Side-chain swaps in a minibinder for TonB

The target was the energy transducer TonB from Acidocella.

Target sequence: MNNMSYGTPAPPVPQAHRAMNLSLPMSDAQAVNAPELTIKGNIGADWNAALSKWVNDHKYYPEAAAAQGQQGSVQVEFTVDRQGNVTGLHMLSSSGSPFLDQAWMGMFADNQLPPFPPGTKDSHITVDATMHYEIVP

Starting binder sequence: SEEEYERLLDLLLEAMVENKRRFKKFYKRKYKNANDASRERLERVLKKLMERQEFYERKLRNAGGDIEELLKLVYEYMEENFKLYMEMIDI

Predicted structure:
């Protein structure tokens, strides 16, 4: 199930009107999301694979954003400890959609990530994570 | 159509409920390990989120079939919600 849980400026309105052609059964089928992960630190490939699987298992396209045709890329950076706890989470780049921004940030803020493999020397690892949200015709 | 409007309204209200659930889950995690000053800040953020959530839920239910108003309202809600979420992350 897609969880939805993204100013000062006036609302950016014209695109929202076009998104009103909702077909609830169809919206998720046409929405594509593709993560990119850059892991900074000395940690084994087992963890890279575990994190990639975890991200792919948890990623989603917020239904309200898809229904409104919102697209874009969100970049975040955070630090992970041995137990998978996330700290220092911050946004490097906004998609322009608070729906998309909050969905991607929330994946990491709200959850515990896979723990480090035994024998990992670094106590903390920095991750740059980018999600590309697209609507495909 | 009236059916299309009601589907959109339900979708948006469900999104707000789920958003509140996720926010509260994150709040509880932050609160558990926070000192007294941080707990007070977290409580203020949660109180404001709850007040604004109730405000926007009421506005959505009273939009009277105006789809443009629904989309405008939910965007405003998400902008405010995201700011509160970022405040909580920074605590």
């Amino acid at each position: 199930m897609n969880n939805m849980s993204y100013g000062t400026p006036a609302p950016p309105v014209p695109q929202a009107h076009r998104a009103m052609n909702l077909s609830l059964p169809m919206s998720d089928a046409q929405a594509v999301n593709a993560p990119e992960l850059t892991i900074k630190g000395n940690i084994g490939a087992d963890w890279n694979a575990a994190l990639s699987k975890w991200v792919n298992d948890h990623k989603y396209y917020p239904e309200a954003a898809a229904a409104q045709g919102q697209q874009g890329s969100v970049q975040v950076e955070f630090t992970v400890d041995r137990q998978g706890n996330v700290t220092g989470l911050h946004m490097l780049s906004s998609s322009g959609s608070p729906f998309l921004d909050q969905a991607w940030m929330g994946m990491f803020a709200d959850n515990q990530l896979p723990p480090f493999p035994p024998g990992t020397k670094d106590s903390h690892i920095t991750v740059d994570a980018t999600m590309h949200y697209e609507i495909v015709p | 159509s009236e059916e299309e409007y009601e589907r959109l309204l339900d979708l948006l209200l469900e999104a707000m409920v789920e958003n509140k659930r996720r926010f509260k889950k994150f709040y509880k995690r932050k609160y558990k390990n926070a000192n007294d000053a941080s707990r007070e800040r977290l409580e203020r953020v949660l109180k404001k989120l709850m007040e604004r959530q109730e405000f926007y839920e009421r506005k959505l239910r009273n939009a009277g079939g105006d789809i443009e108003e629904l989309l405008k309202l939910v965007y405003e809600y998400m902008e405010e919600n995201f700011k509160l979420y970022m405040e909580m992350i920074d605590i």

Every structure and outcome described here came from computational prediction, and none was measured in an experiment.

The first step changed the binder's arginine 22 to histidine, and predicted binding moved downward. From helix 1, Arg22 had rested against the target's Tyr60. His22 only grazed Tyr60 and nearby Asp110, and the binder settled in a different position. The shorter, mostly uncharged side chain probably lacked the reach of arginine. The starting design remained the parent sequence, the best so far and the basis for the next swap.

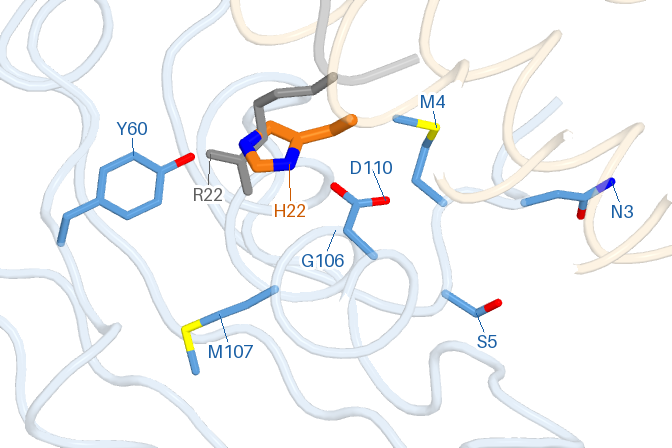
Arginine 22 to histidine near target Tyr60 and Asp110, with the old side chain gray, the new one orange and target residues blue. These views use one predicted model apiece and draw its polar contacts as dashes; the text goes by what most predictions agree on, which may be fewer bonds.

With arginine 7 swapped to tryptophan and leucine 11 to lysine, both in helix 1, the binder ended up weaker in the prediction. Trp7 traded a contact with target Leu24 for contacts with Leu22 and Ala67. Leu11 had lain against target Glu63, but Lys11 formed no salt bridge there and merely brushed Ala67. A new contact between binder Ala15 and target Ala64 did not make up the difference, and neither swap was kept.

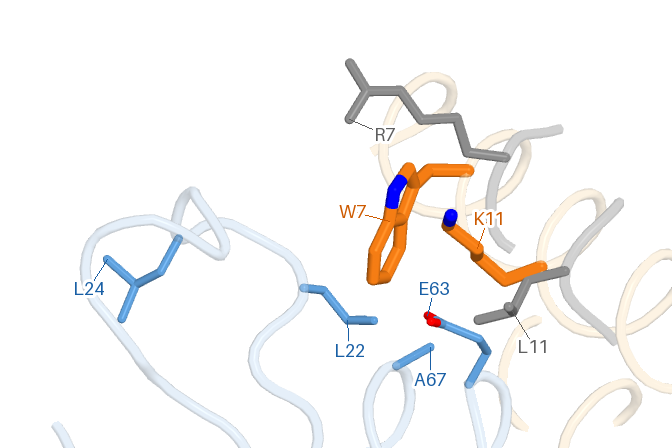
Arginine 7 to tryptophan and leucine 11 to lysine, with target Leu22, Leu24, Glu63 and Ala67.

Changing leucine 11 to methionine, tyrosine 75 to phenylalanine, methionine 78 to isoleucine and phenylalanine 82 to tryptophan left a much weaker predicted binder. No reliable bound arrangement emerged. In the parent sequence, helix 3 had used Tyr75 to hydrogen-bond to the backbone of target Gly96, Met78 to cover Pro98, Phe99 and Gln102, and Phe82 to meet Met91, Asp101, Gln102 and Met105. Losing a hydroxyl or reshaping this close fit could each have mattered. The set was dropped.

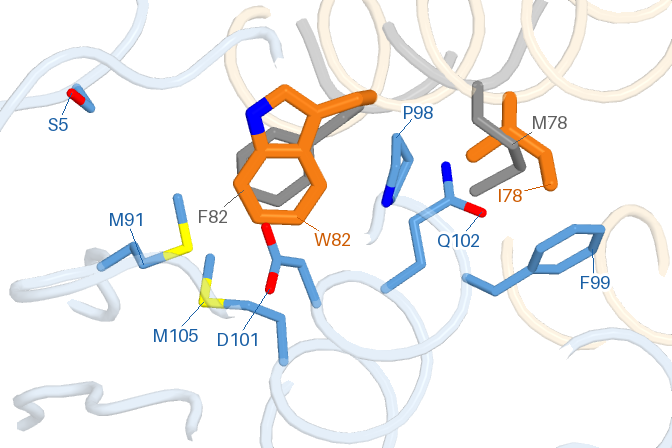
Phenylalanine 82 to tryptophan and methionine 78 to isoleucine, with target Met91, Pro98, Phe99, Gln102 and Met105.

A variant with methionine 78 to isoleucine and lysine 83 to serine was expected to be far less able to bind, and was discarded. Again the binder could not be placed with confidence. Lys83 had made no lasting contact with the target, so suspicion fell on position 78, although that swap was not tested alone. Isoleucine branches close to the backbone and may have fitted poorly where flexible methionine had lain over target Pro98 and Phe99.

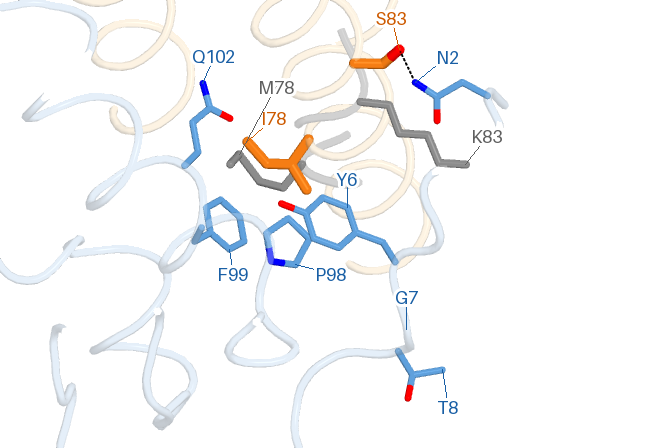
Methionine 78 to isoleucine and lysine 83 to serine, with target Tyr6, Pro98, Phe99 and Gln102.

Arginine 7 to proline was predicted to be about indistinguishable from the parent sequence. The contact with target Leu24 disappeared and the binder moved, which suggested that this contact near the start of helix 1 contributed little. The parent sequence was retained.

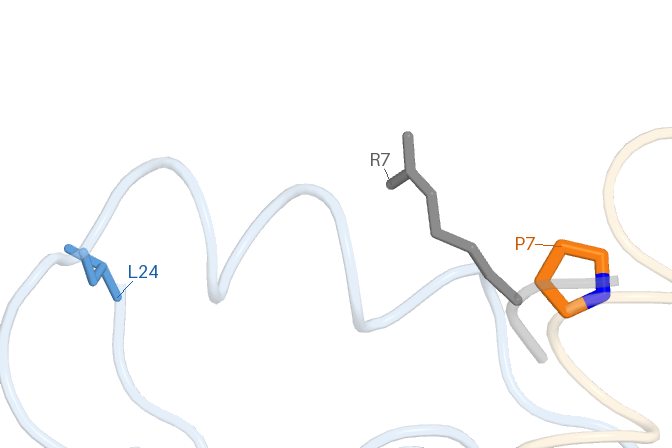
Arginine 7 to proline, with target Leu24.

For tyrosine 85 to isoleucine together with methionine 86 to glutamate, predicted binding deteriorated sharply. There was no dependable model of the complex. In helix 3, Tyr85 had spread across target Gln102, Gly106 and Ala109 and hydrogen-bonded to Asp110, while Met86 had met Met105. The swaps removed a flat ring and brought a charge to a greasy contact, either of which could have been costly. Both were rejected.

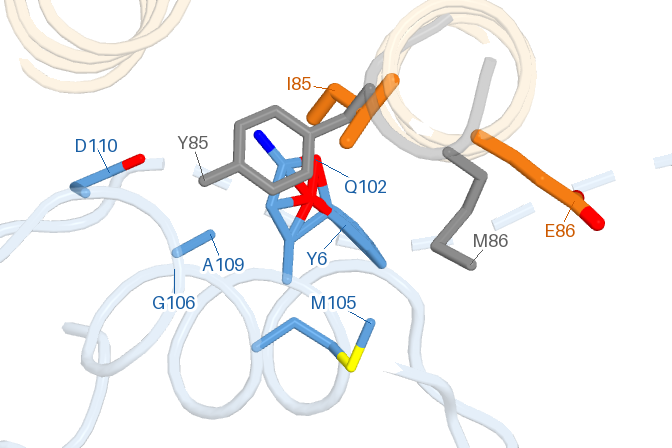
Tyrosine 85 to isoleucine and methionine 86 to glutamate, laid onto the earlier design's pose, with target Gln102, Met105, Ala109 and Asp110.

The next step changed lysine 25 to arginine in helix 1 and valine 74 to alanine in helix 3, and predicted binding moved upward. Arg25, like the lysine, only skimmed target Asp110 and Asn111, and Ala74 touched target Phe99 more lightly than valine had. The gains appeared elsewhere: binder Leu12 reached Phe99, and a backbone hydrogen bond linked binder Phe82 with target Gln102. The smaller residue at 74 may have let the helices settle closer, but the two effects could not be separated. Both swaps entered the parent sequence.

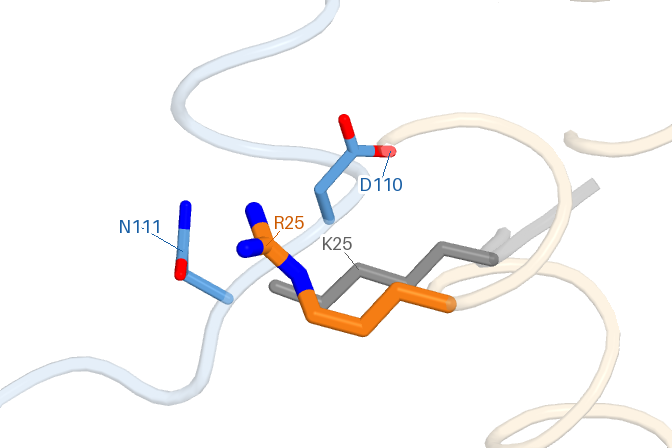
Lysine 25 to arginine, with target Asp110 and Asn111.

With leucine 8 swapped to alanine, arginine 22 to aspartate, glutamate 79 to serine and phenylalanine 82 to methionine, the binder ended up far weaker in the prediction. Ala8 met target Leu22, and Ser79 and Met82 engaged target Tyr6. However, Asp22 gave up Tyr60 and placed its negative charge near target Asp110, a likely source of repulsion. Position 82 also lost target Met91 and its backbone hydrogen bond, and binder Ile89 left Ala109. None of the swaps was kept.

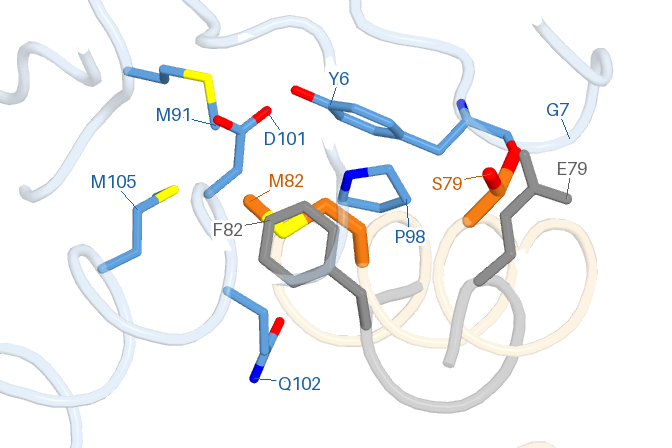
Phenylalanine 82 to methionine and glutamate 79 to serine, with target Tyr6, Met91, Asp101, Gln102 and Met105.

Alanine 15 to histidine left a much stronger predicted binder. In helix 1, Ala15 had scarcely reached target Ala64. The histidine ring lay against both Ala64 and Phe99, and binder Ala74 now sat firmly against Phe99 too. The larger side chain apparently filled unused space beside the target's aromatic ring. Made alone, this swap could take the credit, and it joined the parent sequence.

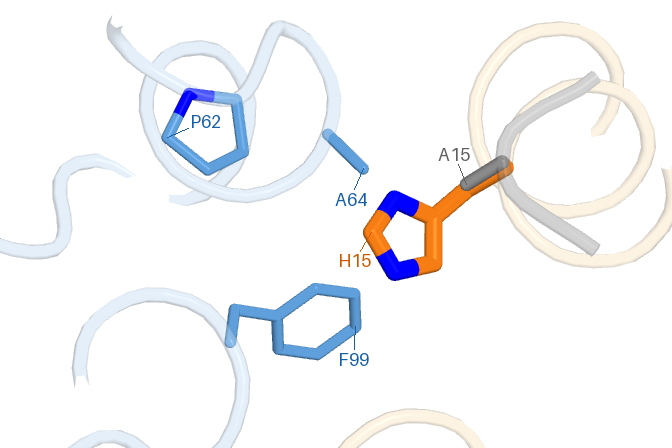
Alanine 15 to histidine, with target Pro62, Ala64 and Phe99.

A variant with phenylalanine 26 to methionine, methionine 78 to alanine, glutamate 79 to asparagine and phenylalanine 82 to arginine was expected to be about as able to bind as the parent sequence. Met26 loosened the hold on target Ala109 and Asp110. Ala78 kept Pro98 and Phe99 but lost Gln102, and Asn79 moved against Pro98. Arg82 gave up Met91, Gln102 and Met105 but formed a salt bridge with target Asp101. Gains and losses seemed to cancel, and the parent sequence stood.

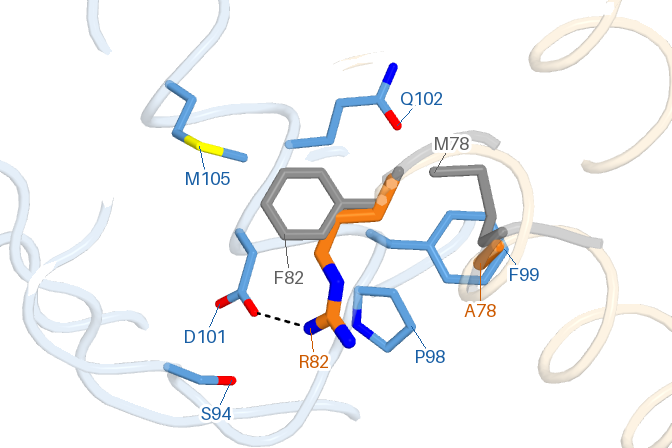
Phenylalanine 82 to arginine and methionine 78 to alanine, with the old binder laid onto the new pose, beside target Pro98, Phe99 and Asp101.

Glutamate 18 to glycine with asparagine 19 to histidine was predicted to bind far more loosely. Position 18 had no persistent target contact before or after, though glycine tends to destabilize a helix. His19 still hydrogen-bonded to target Gln102, as Asn19 had, and also pressed against it. Meanwhile, binder Ala74 lost target Phe99 and binder Phe82 lost its backbone bond to Gln102. The pair was set aside.

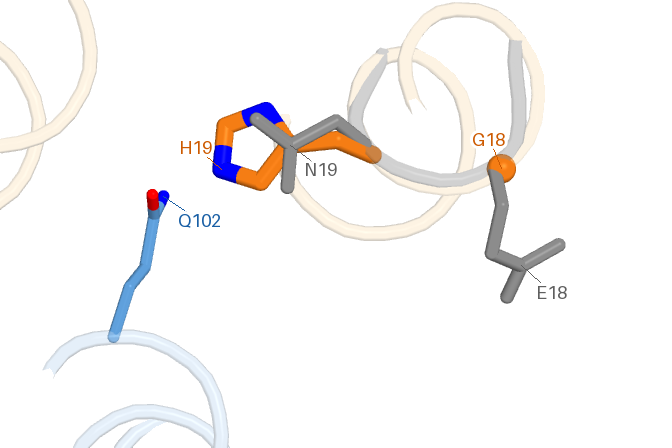
Asparagine 19 to histidine and glutamate 18 to glycine, with the old binder laid onto the new pose, beside target Gln102.

For asparagine 19 to glutamine, arginine 22 to leucine, tyrosine 75 to phenylalanine and phenylalanine 82 to tyrosine, predicted binding deteriorated greatly. Gln19 preserved the hydrogen bond to target Gln102, and Phe75 kept Pro98 while adding Tyr6. Leu22 lost a light contact with target Tyr60, Tyr82 lost Asp101 and Met105, and the binder was displaced. These changes did not single out a cause, and the parent sequence was unchanged.

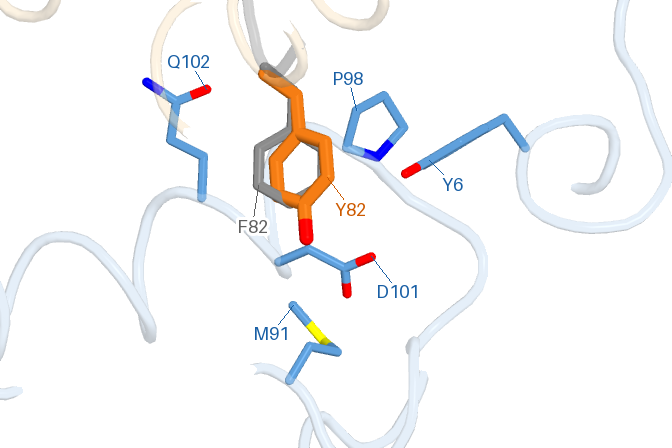
Phenylalanine 82 to tyrosine, with the old binder laid onto the new pose, beside target Met91, Asp101 and Gln102.

Asparagine 19 to histidine was then made alone, and predicted binding moved steeply downward. His19 leaned on target Gln102 without hydrogen-bonding to it, and the backbone bond between binder Phe82 and Gln102 vanished. This swap was thus enough to account for the earlier decline alongside Gly18. Since histidine and glutamine had also fared badly in variants that kept the bond from position 19, the site probably required the compact size of asparagine as well as its polarity. Asn19 stayed.

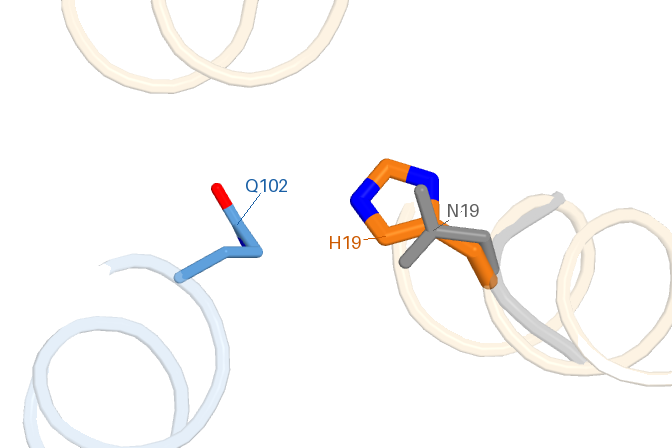
Asparagine 19 to histidine, with the old binder laid onto the new pose, beside target Gln102.

With leucine 12 swapped to alanine, phenylalanine 26 to isoleucine, tyrosine 75 to threonine and phenylalanine 82 to threonine, the binder ended up much weaker in the prediction. Its position on the target became uncertain. The original residues had covered target Phe99, Ala109, Pro98 and Met105, respectively, and shrinking them together probably removed too much nonpolar surface. The variant was dropped.

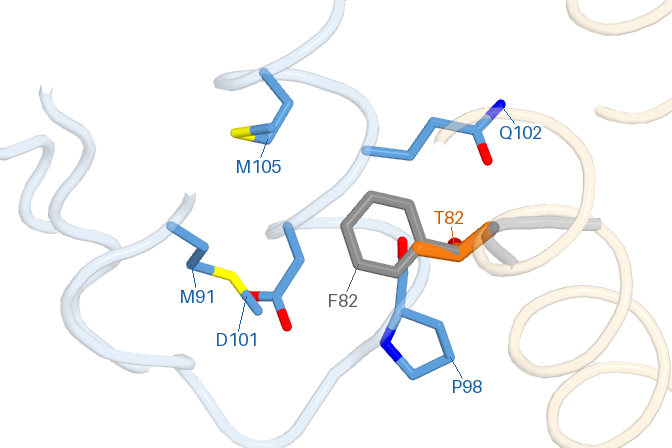
Phenylalanine 82 to threonine, laid onto the earlier design's pose, with target Met91, Asp101, Gln102 and Met105.

Changing leucine 11 to phenylalanine, phenylalanine 26 to asparagine, alanine 74 to tyrosine and asparagine 81 to threonine left a far weaker predicted binder. No trustworthy complex was obtained, so the causes could only be inferred. Tyr74 may have crowded target Phe99, and Phe11 may have crowded Glu63. Asn26 removed the ring that had covered target Ala109 and Asp110, and Thr81 replaced a hydrogen-bonding partner of Gln102. None was carried forward.

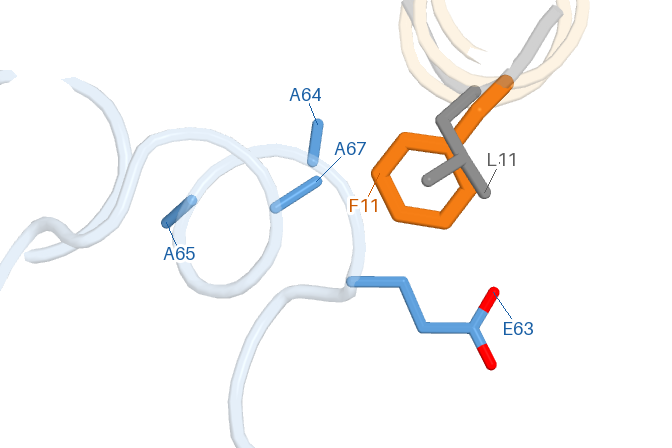
Leucine 11 to phenylalanine, laid onto the earlier design's pose, with target Glu63, Ala64 and Ala67.

A variant with phenylalanine 23 to isoleucine, arginine 29 to lysine, phenylalanine 82 to leucine and tyrosine 85 to phenylalanine was expected to be better able to bind. The binder repositioned, with Ile23 newly brushing target Gln102 and Lys29 bonding to the backbone of Ala109, where arginine had used that of Asp110. Leu82 gave up target Met91 and Met105 for Pro98 while keeping Asp101 and the backbone bond to Gln102. Phe85 exchanged Ala109 for Met105, and binder Met86 took over Met91. The nonpolar side chains seemed to share the surface more effectively, though no single swap could be credited. All were kept.

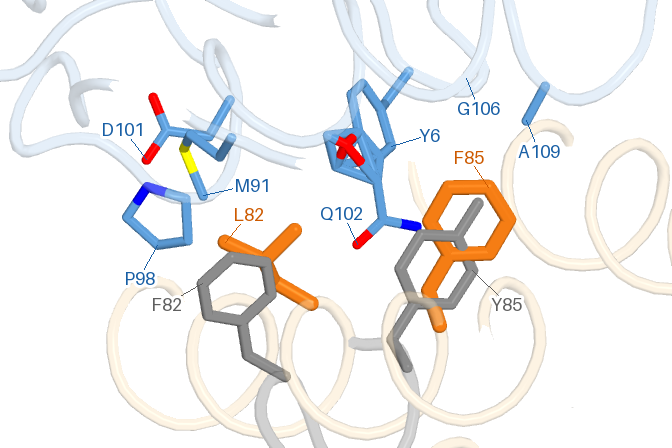
Phenylalanine 82 to leucine and tyrosine 85 to phenylalanine, with target Met91, Pro98, Asp101, Gln102 and Ala109.

This variant was the best design overall, predicted to bind far better than the starting design through a confidently modelled interface. It carried His15, Ile23, Arg25, Lys29, Ala74, Leu82 and Phe85.

Final binder sequence: SEEEYERLLDLLLEHMVENKRRIKRFYKKKYKNANDASRERLERVLKKLMERQEFYERKLRNAGGDIEELLKLAYEYMEENLKLFMEMIDI

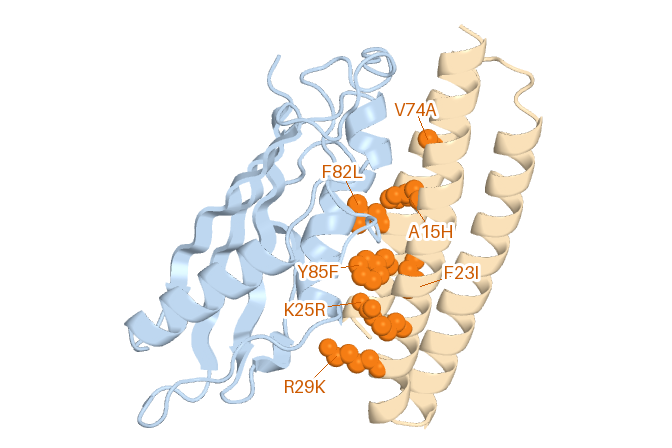
The final complex, with the target pale blue, the binder pale orange and side chains that differ from the start as orange spheres.

The predictions favored a binder that enclosed target Pro98 and Phe99 with Leu12, His15, a small Ala74, Tyr75 and Met78, with the ring at 15 giving the clearest single gain. They favored compact amides, Asn19 and Asn81, as hydrogen-bonding partners for target Gln102. Nonpolar Leu82, Phe85, Met86 and Ile89 covered the target surface from Pro98 across Met91 and Met105 to Ala109, while Leu8, Ile67 and Leu71 met target Met20. Around target Tyr60, Ala109 and Asp110, the preferred design combined aromatic Phe26 with long basic side chains: Arg22 bonded to Tyr60, Arg25 paired with Asp110 and Lys29 reached the backbone of Ala109.

The clearest swaps to avoid were histidine at binder positions 19 and 22. Less certainly, because they came with other swaps, the predictions disfavored isoleucine at 78, a bulky residue at 74, negative charge near target Asp110 or Met105, and shrinking Leu12, Phe26, Tyr75 and the residue at 82 together.